# Fitting a minibinder to FabZ

How can a small protein cover a surface that mixes oily side chains with charges and exposed backbone? Burying the oily parts is generally favorable, but any polar group covered along with them needs a partner to replace water. This is the problem posed by our site on FabZ, a 3-hydroxyacyl-ACP dehydratase from Eubacteriales.

Target sequence: MMEKEEIKKILPHREPLLLVDRVTELQLPDRIEAEVDIQKDWQIFQGHFPEQPILPGIYIMESMAQTADILLLLSEQNRGKLPLFFQVSQMRFYHPVYPGARLYLSAQLISDAGNGMYDCRVTAKTDAGRAAVGVITLAMKAKSE

Starting binder, 66 residues: GDEEYRRFIRARYPALLEFARAVVKQYGPAEFARYLPVVKAEFDSLGLPEESAEEFFRILLRIAQS

The predicted pose of the binder on its target:
Amino acid sequence: MMEKEEIKKILPHREPLLLVDRVTELQLPDRIEAEVDIQKDWQIFQGHFPEQPILPGIYIMESMAQTADILLLLSEQNRGKLPLFFQVSQMRFYHPVYPGARLYLSAQLISDAGNGMYDCRVTAKTDAGRAAVGVITLAMKAKSE
Amino acid sequence: GDEEYRRFIRARYPALLEFARAVVKQYGPAEFARYLPVVKAEFDSLGLPEESAEEFFRILLRIAQS
Repeated sequence: MMEKEEIKKILPHREPLLLVDRVTELQLPDRIEAEVDIQKDWQIFQGHFPEQPILPGIYIMESMAQTADILLLLSEQNRGKLPLFFQVSQMRFYHPVYPGARLYLSAQLISDAGNGMYDCRVTAKTDAGRAAVGVITLAMKAKSE
Repeated sequence: GDEEYRRFIRARYPALLEFARAVVKQYGPAEFARYLPVVKAEFDSLGLPEESAEEFFRILLRIAQS
């Protein structure tokens, strides 16, 4: 189990952008599972939406992408690189994610293009079932660029 | 017009703007621009027009860069 302090040593993301609380399973180089606890007091819920707060899709996507980033950055060839979000395809949302939910995140490496570009299948779930799925393309770039 | 819509977005979505600004600050506006398909997918799941997602996101990105 990797906690947030260890995650911060891997990911460059910081508050308010850091959206993974812990890694719960790791099968290098192919697969990772993680979690984030969606706090009821997050400011996003004041505007999205005042009458029925739900977590915006771009937060859900960001949580999944950061989970994939951890997987990729733990590979030796990518250590210390800057993870960049290149594109998303096949993204689907099934259920809203409400304040107070635990979001279960997974990423599976499905393609390594050999040029620092990776495709990962990503999933987000809550206790109510599947919230989102997609395919994310991530680029691992040397920090001098 | 465009100025009125920007004012509406600033008033309604301050936390989303803070998130967008954080992405733009750390990774640049091109990185955040790539989030558009996520917003489209979300609008689609809510039965909202794709053009509305594009307009909303365009304004959000513009504010996040200012």

The binder meets the site with its first two helices. Each trial makes one mutation in the parent, the best design so far. All structures and binding outcomes here come from computation, not measurement.

## L16->D

What happens when a helix 1 leucine becomes aspartate? Predicted affinity rises sharply, and this design becomes the parent. Leucine lay against the target's I44 and I58, whereas aspartate meets P56. The binder shifts: its R12 trades a hydrogen bond to the target's G47 backbone for contact with I54 and P56, and its P14 reaches the target's F49. The benefit may come from this repositioning, since aspartate shows no charge pairing.

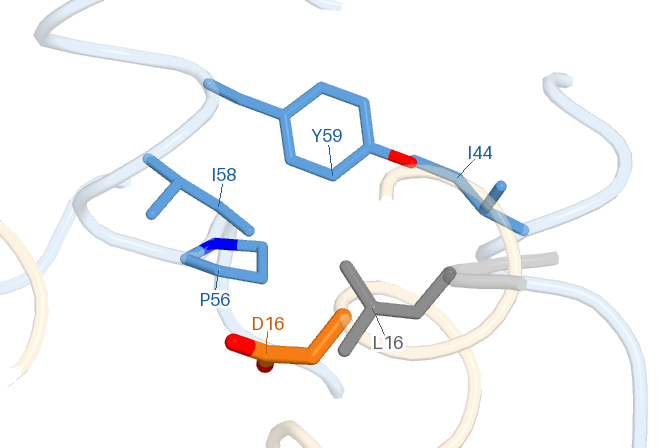
L16->D near the target's I44, P56 and I58, with the old side chain gray, the new one orange and target residues blue. Dashes in these pictures mark polar contacts in a single prediction; a bond that most other predictions lack is treated as absent in the text.

## V38->W

How does tryptophan fare in place of a helix 2 valine? It ranks far worse. Valine nestles among the target's I58, M61, V88 and F93. Tryptophan leaves F93 and extends to E62, A65 and F85, while the binder's Y35 loses the target's M61 and F85. The large ring probably crowds its neighbor.

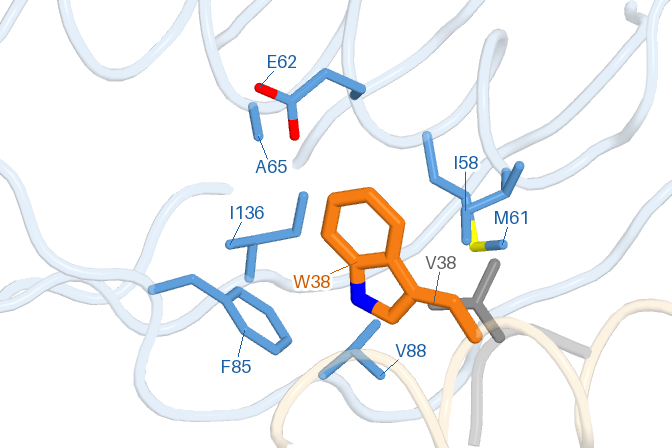
V38->W among the target's I58, M61, E62, F85 and V88.

## Y27->Q

What if glutamine replaces a helix 1 tyrosine? Predicted affinity is essentially unchanged, so the parent stays. The ring rested on the target's L17, while glutamine only grazes H13 and L17. The binder's Q26 picks up L17 and a hydrogen bond to the target's R14 backbone, perhaps compensating.

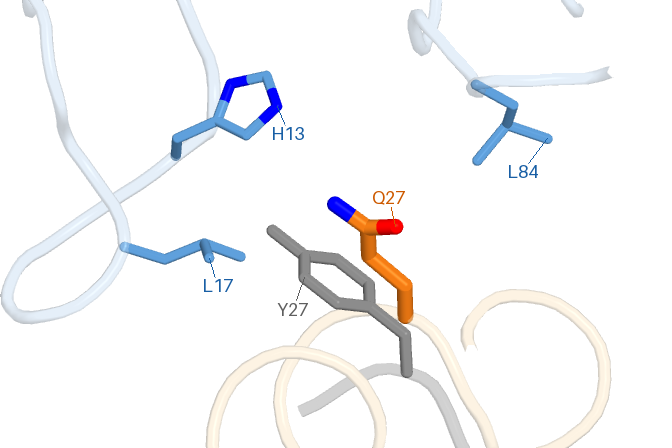
Y27->Q beside the target's H13, L17 and L84.

## E42->Q

Does swapping an acid for its amide matter in helix 2? The modelled interaction gets much weaker. Both side chains touch the target's F93 and hydrogen-bond to its G57 backbone, and glutamine adds P56, so these contacts do not explain the drop. G57 begins a helix, where a negative charge may be the better partner for free backbone NH groups.

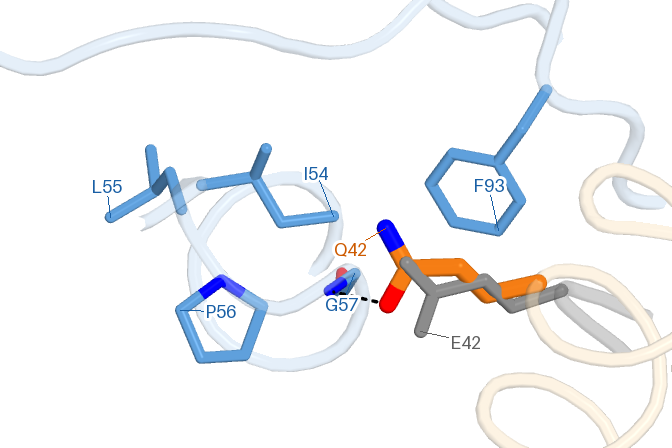
E42->Q by the target's P56, G57 and F93.

## A15->K

What comes of changing a helix 1 alanine to lysine? The variant underperforms badly in silico. Lysine keeps alanine's contacts with the target's I44, P56 and Y59, but the binder's R12 loses the target's I54 and P56. A long, charged side chain in this snug spot may disturb how the helix sits.

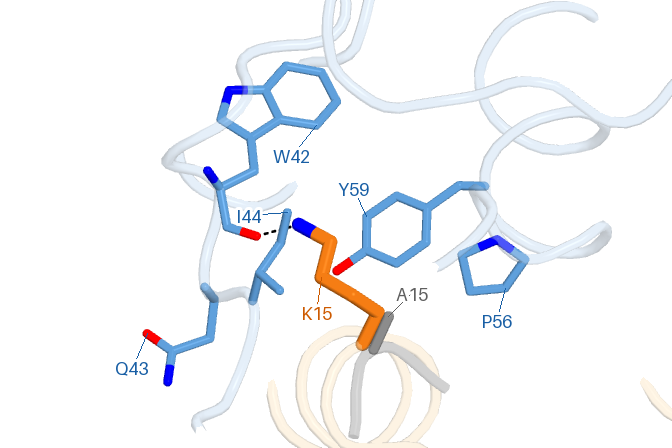
A15->K near the target's I44, P56 and Y59.

## R12->N

What follows when a helix 1 arginine becomes asparagine? The design is predicted to bind far more weakly. Arginine lies along the target's I54 and P56, while asparagine makes no lasting contact. It probably lacks the reach that arginine's long hydrocarbon stem provides.

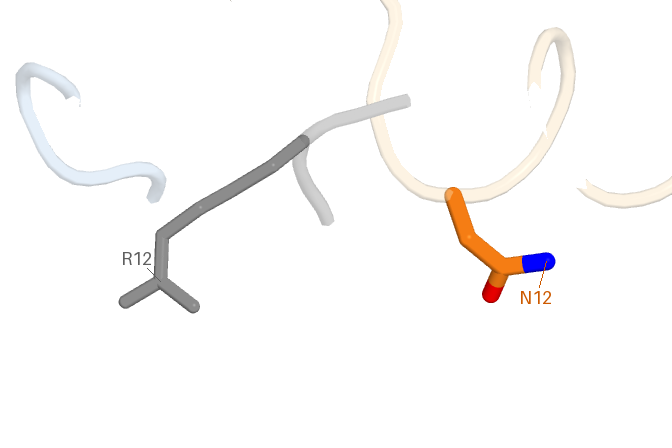
R12->N, with the old binder overlaid on the new pose and no target residue close enough to draw.

## V38->L

How does one extra carbon affect this helix 2 position? Predicted affinity falls steeply. Valine fits among the target's I58, M61, V88 and F93, but with leucine the binder cannot be placed reliably. Together with tryptophan, this suggests a hollow with little spare room.

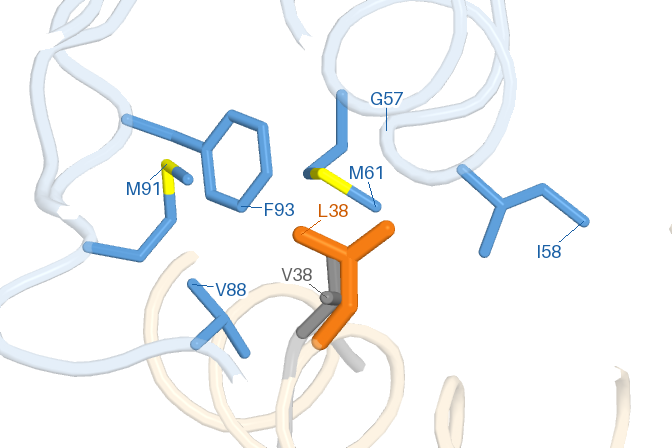
V38->L among the target's G57, I58, M61, V88 and F93.

## E42->V

What does valine do in place of this helix 2 glutamate? It ranks far below the parent. The modelled arrangement is too uncertain to read contacts from, but valine's side chain cannot make glutamate's hydrogen bond to the target's G57. Like glutamine, it also lacks the charge, which may be their shared weakness.

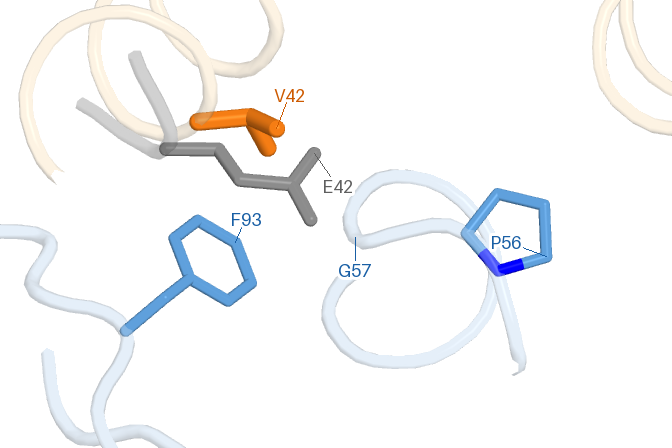
E42->V by the target's P56, G57 and F93.

## F19->D

What if a helix 1 phenylalanine becomes aspartate? The modelled interaction gets far weaker, and no dependable binding position emerges. The ring spans the target's L17, I58, Y59 and E62. Aspartate would leave oily surface uncovered and bring a negative charge near E62, both plausible penalties.

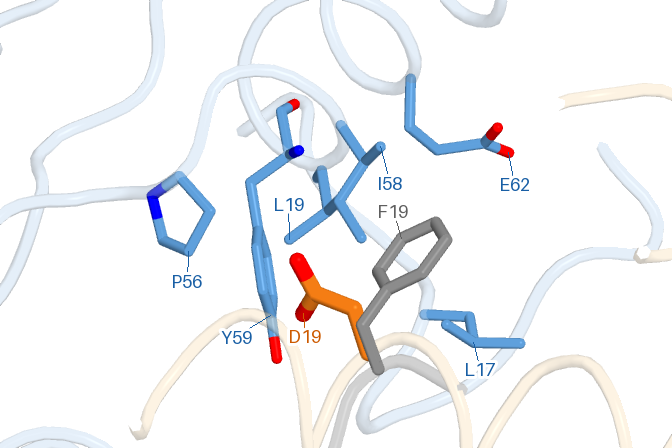
F19->D, with the variant overlaid on the parent's pose near the target's L17, I58, Y59 and E62.

## L46->Y

How does tyrosine compare with leucine in helix 2? It outperforms the parent in silico and is carried forward alongside L16->D. Leucine had no consistent contact, while tyrosine reaches the target's P96. Aromatic rings sit well against proline, so this likely extends the interface at its edge.

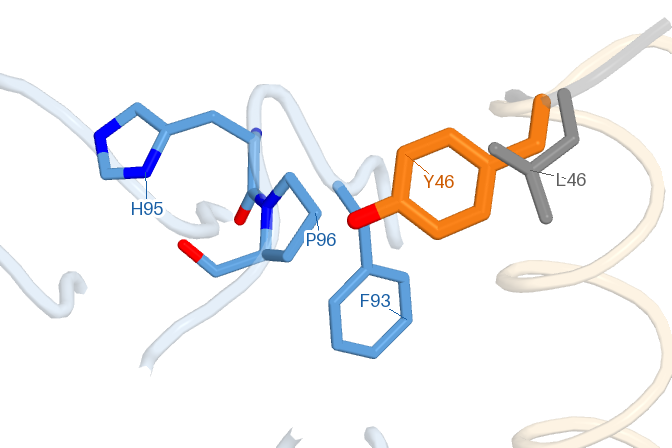
L46->Y near the target's F93, H95 and P96.

## R34->S

What happens when serine replaces a helix 2 arginine? Predicted affinity drops sharply. Serine still touches the target's F85 but lacks arginine's hydrogen bond to the F86 backbone, probably because it is too short. The binder's S45 also loses its bond to the target's F93 backbone.

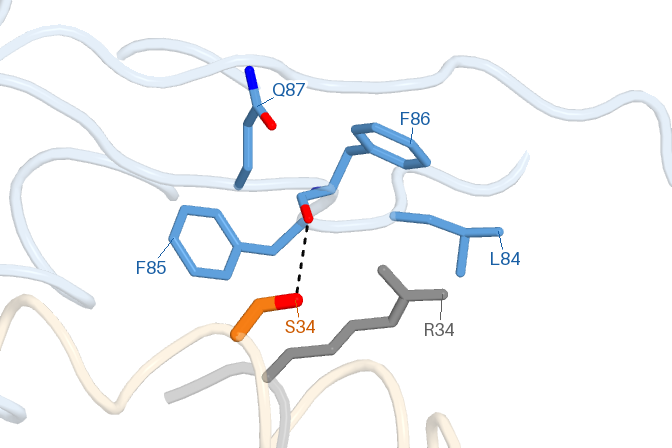
R34->S beside the target's F85 and F86.

## Q26->Y

What does a ring do in place of a helix 1 glutamine? The variant ranks worse. Glutamine brushes the target's loop from R14 to L17, and tyrosine only skims P16 and L17. The binder's S45 again loses its bond to the target's F93, but the light local contacts offer no clear explanation.

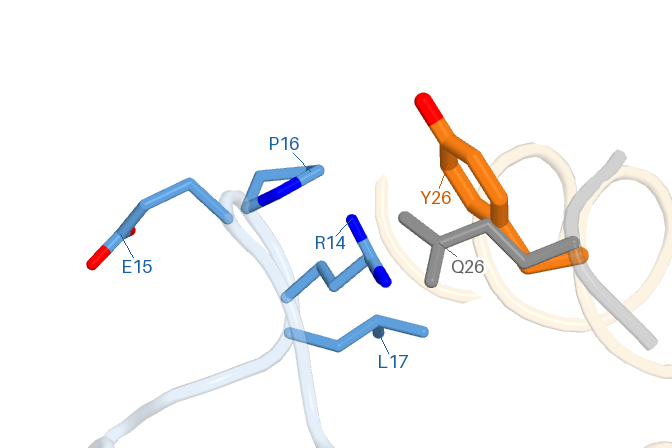
Q26->Y along the target's R14, E15, P16 and L17.

## F19->H

How does histidine compare with phenylalanine in helix 1? The design is predicted to bind much more weakly. Histidine retains the target's I58, Y59 and E62 but loses L17, and a new salt bridge from the binder's R10 to the target's E51 does not rescue it. As with aspartate, a smaller, more polar side chain seems ill suited to this patch.

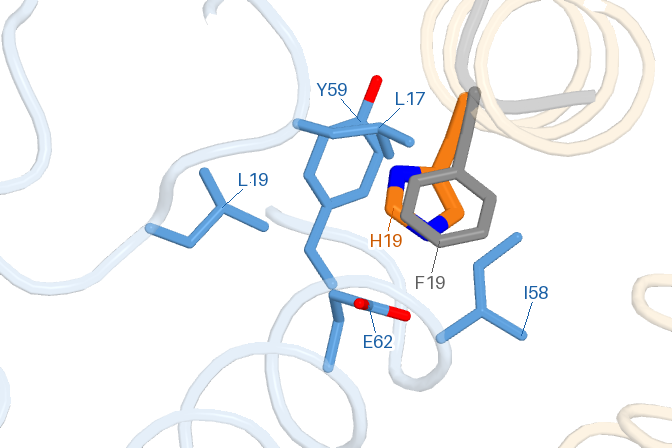
F19->H among the target's L17, I58, Y59 and E62.

## R12->N with Y46 present

What does this helix 1 mutation do in the updated parent? It ranks far worse. Asparagine again gives up the target's I54 and P56. The binder's R7, R10 and A11 also lose their contacts with the target's E51, P50 and I54, respectively, suggesting that arginine helps hold this stretch against the loop.

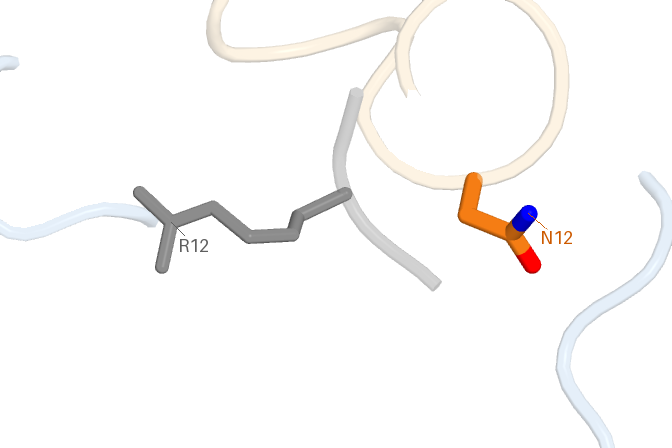
R12->N, with the old binder superimposed on the new pose and no target residue near enough to show.

## R7->I

What if an arginine early in helix 1 becomes isoleucine? The modelled interaction stays about as strong, and the parent is kept. Arginine touches the target's E51 without a salt bridge, while isoleucine scarcely reaches it. This peripheral contact appears to contribute little.

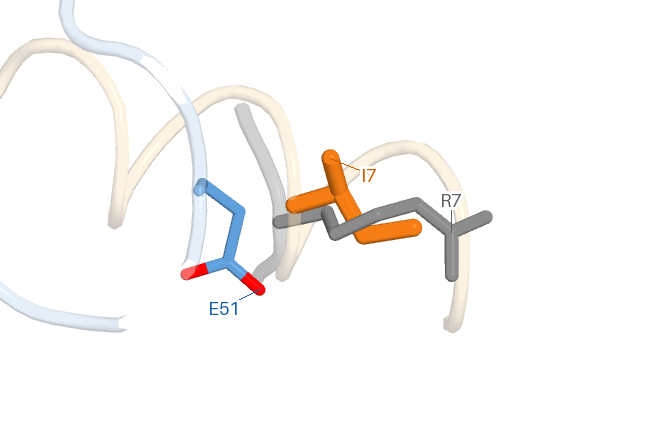
R7->I next to the target's E51.

## R12->Q

How does glutamine fare at this helix 1 position? Predicted affinity falls a long way. Glutamine keeps the target's I54 but misses P56, and the backbone bond from the binder's A11 to I54 disappears. Both amides are shorter than arginine and uncharged, so length and charge cannot be separated as causes.

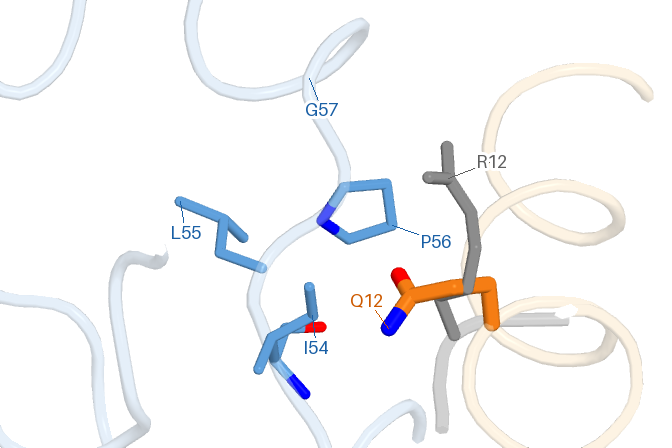
R12->Q near the target's I54, L55, P56 and G57.

## A11->F

What comes of turning a helix 1 alanine into phenylalanine? The variant underperforms in silico. The ring meets the target's F49 and P50, but the backbone hydrogen bond to I54 goes, as do the loop contacts of the binder's R7, R10 and P14. Added bulk probably pushes helix and loop apart.

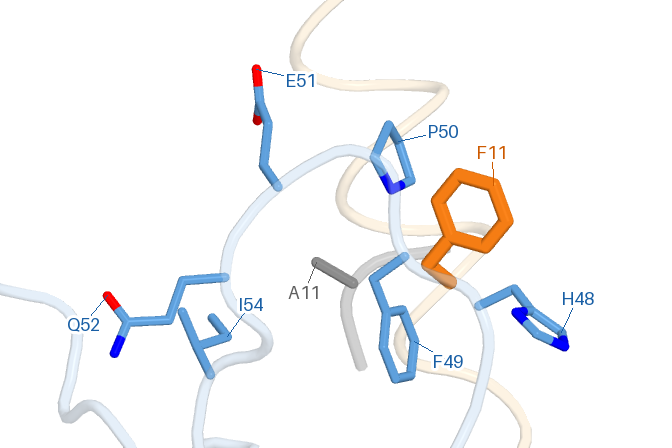
A11->F beside the target's F49, P50 and I54.

## What this target asks of a binder

The best design carries L16->D and L46->Y. It is predicted to bind far more tightly than the starting binder, with a confidently modelled interface.

Final sequence: GDEEYRRFIRARYPADLEFARAVVKQYGPAEFARYLPVVKAEFDSYGLPEESAEEFFRILLRIAQS

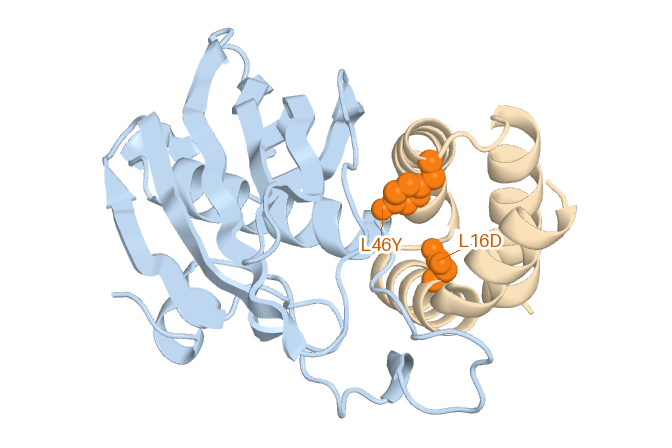
The whole final complex, with the target pale blue, the binder pale orange and side chains that differ from the start as orange spheres.

On helix 1, the predictions favor small alanines at 11 and 15, where the binder's backbone bonds to the target's I54 and Y59. They favor a long arginine at 12 along the target's I54 and P56, aspartate over leucine at 16, and a hydrophobic ring at 19 across the target's L17, I58 and Y59.

On helix 2, they favor arginine at 34 and glutamate at 42, reaching the target's F86 and G57 backbone, a compact valine at 38 in the hydrophobic hollow, and tyrosine at 46 against the target's P96.

Binder positions 7 and 27 each tolerate the one substitution tried. The predictions argue against extra bulk at 11, 15, 26 and 38, shorter side chains at 12 and 34, polar replacements at 19, and removing the charge at 42.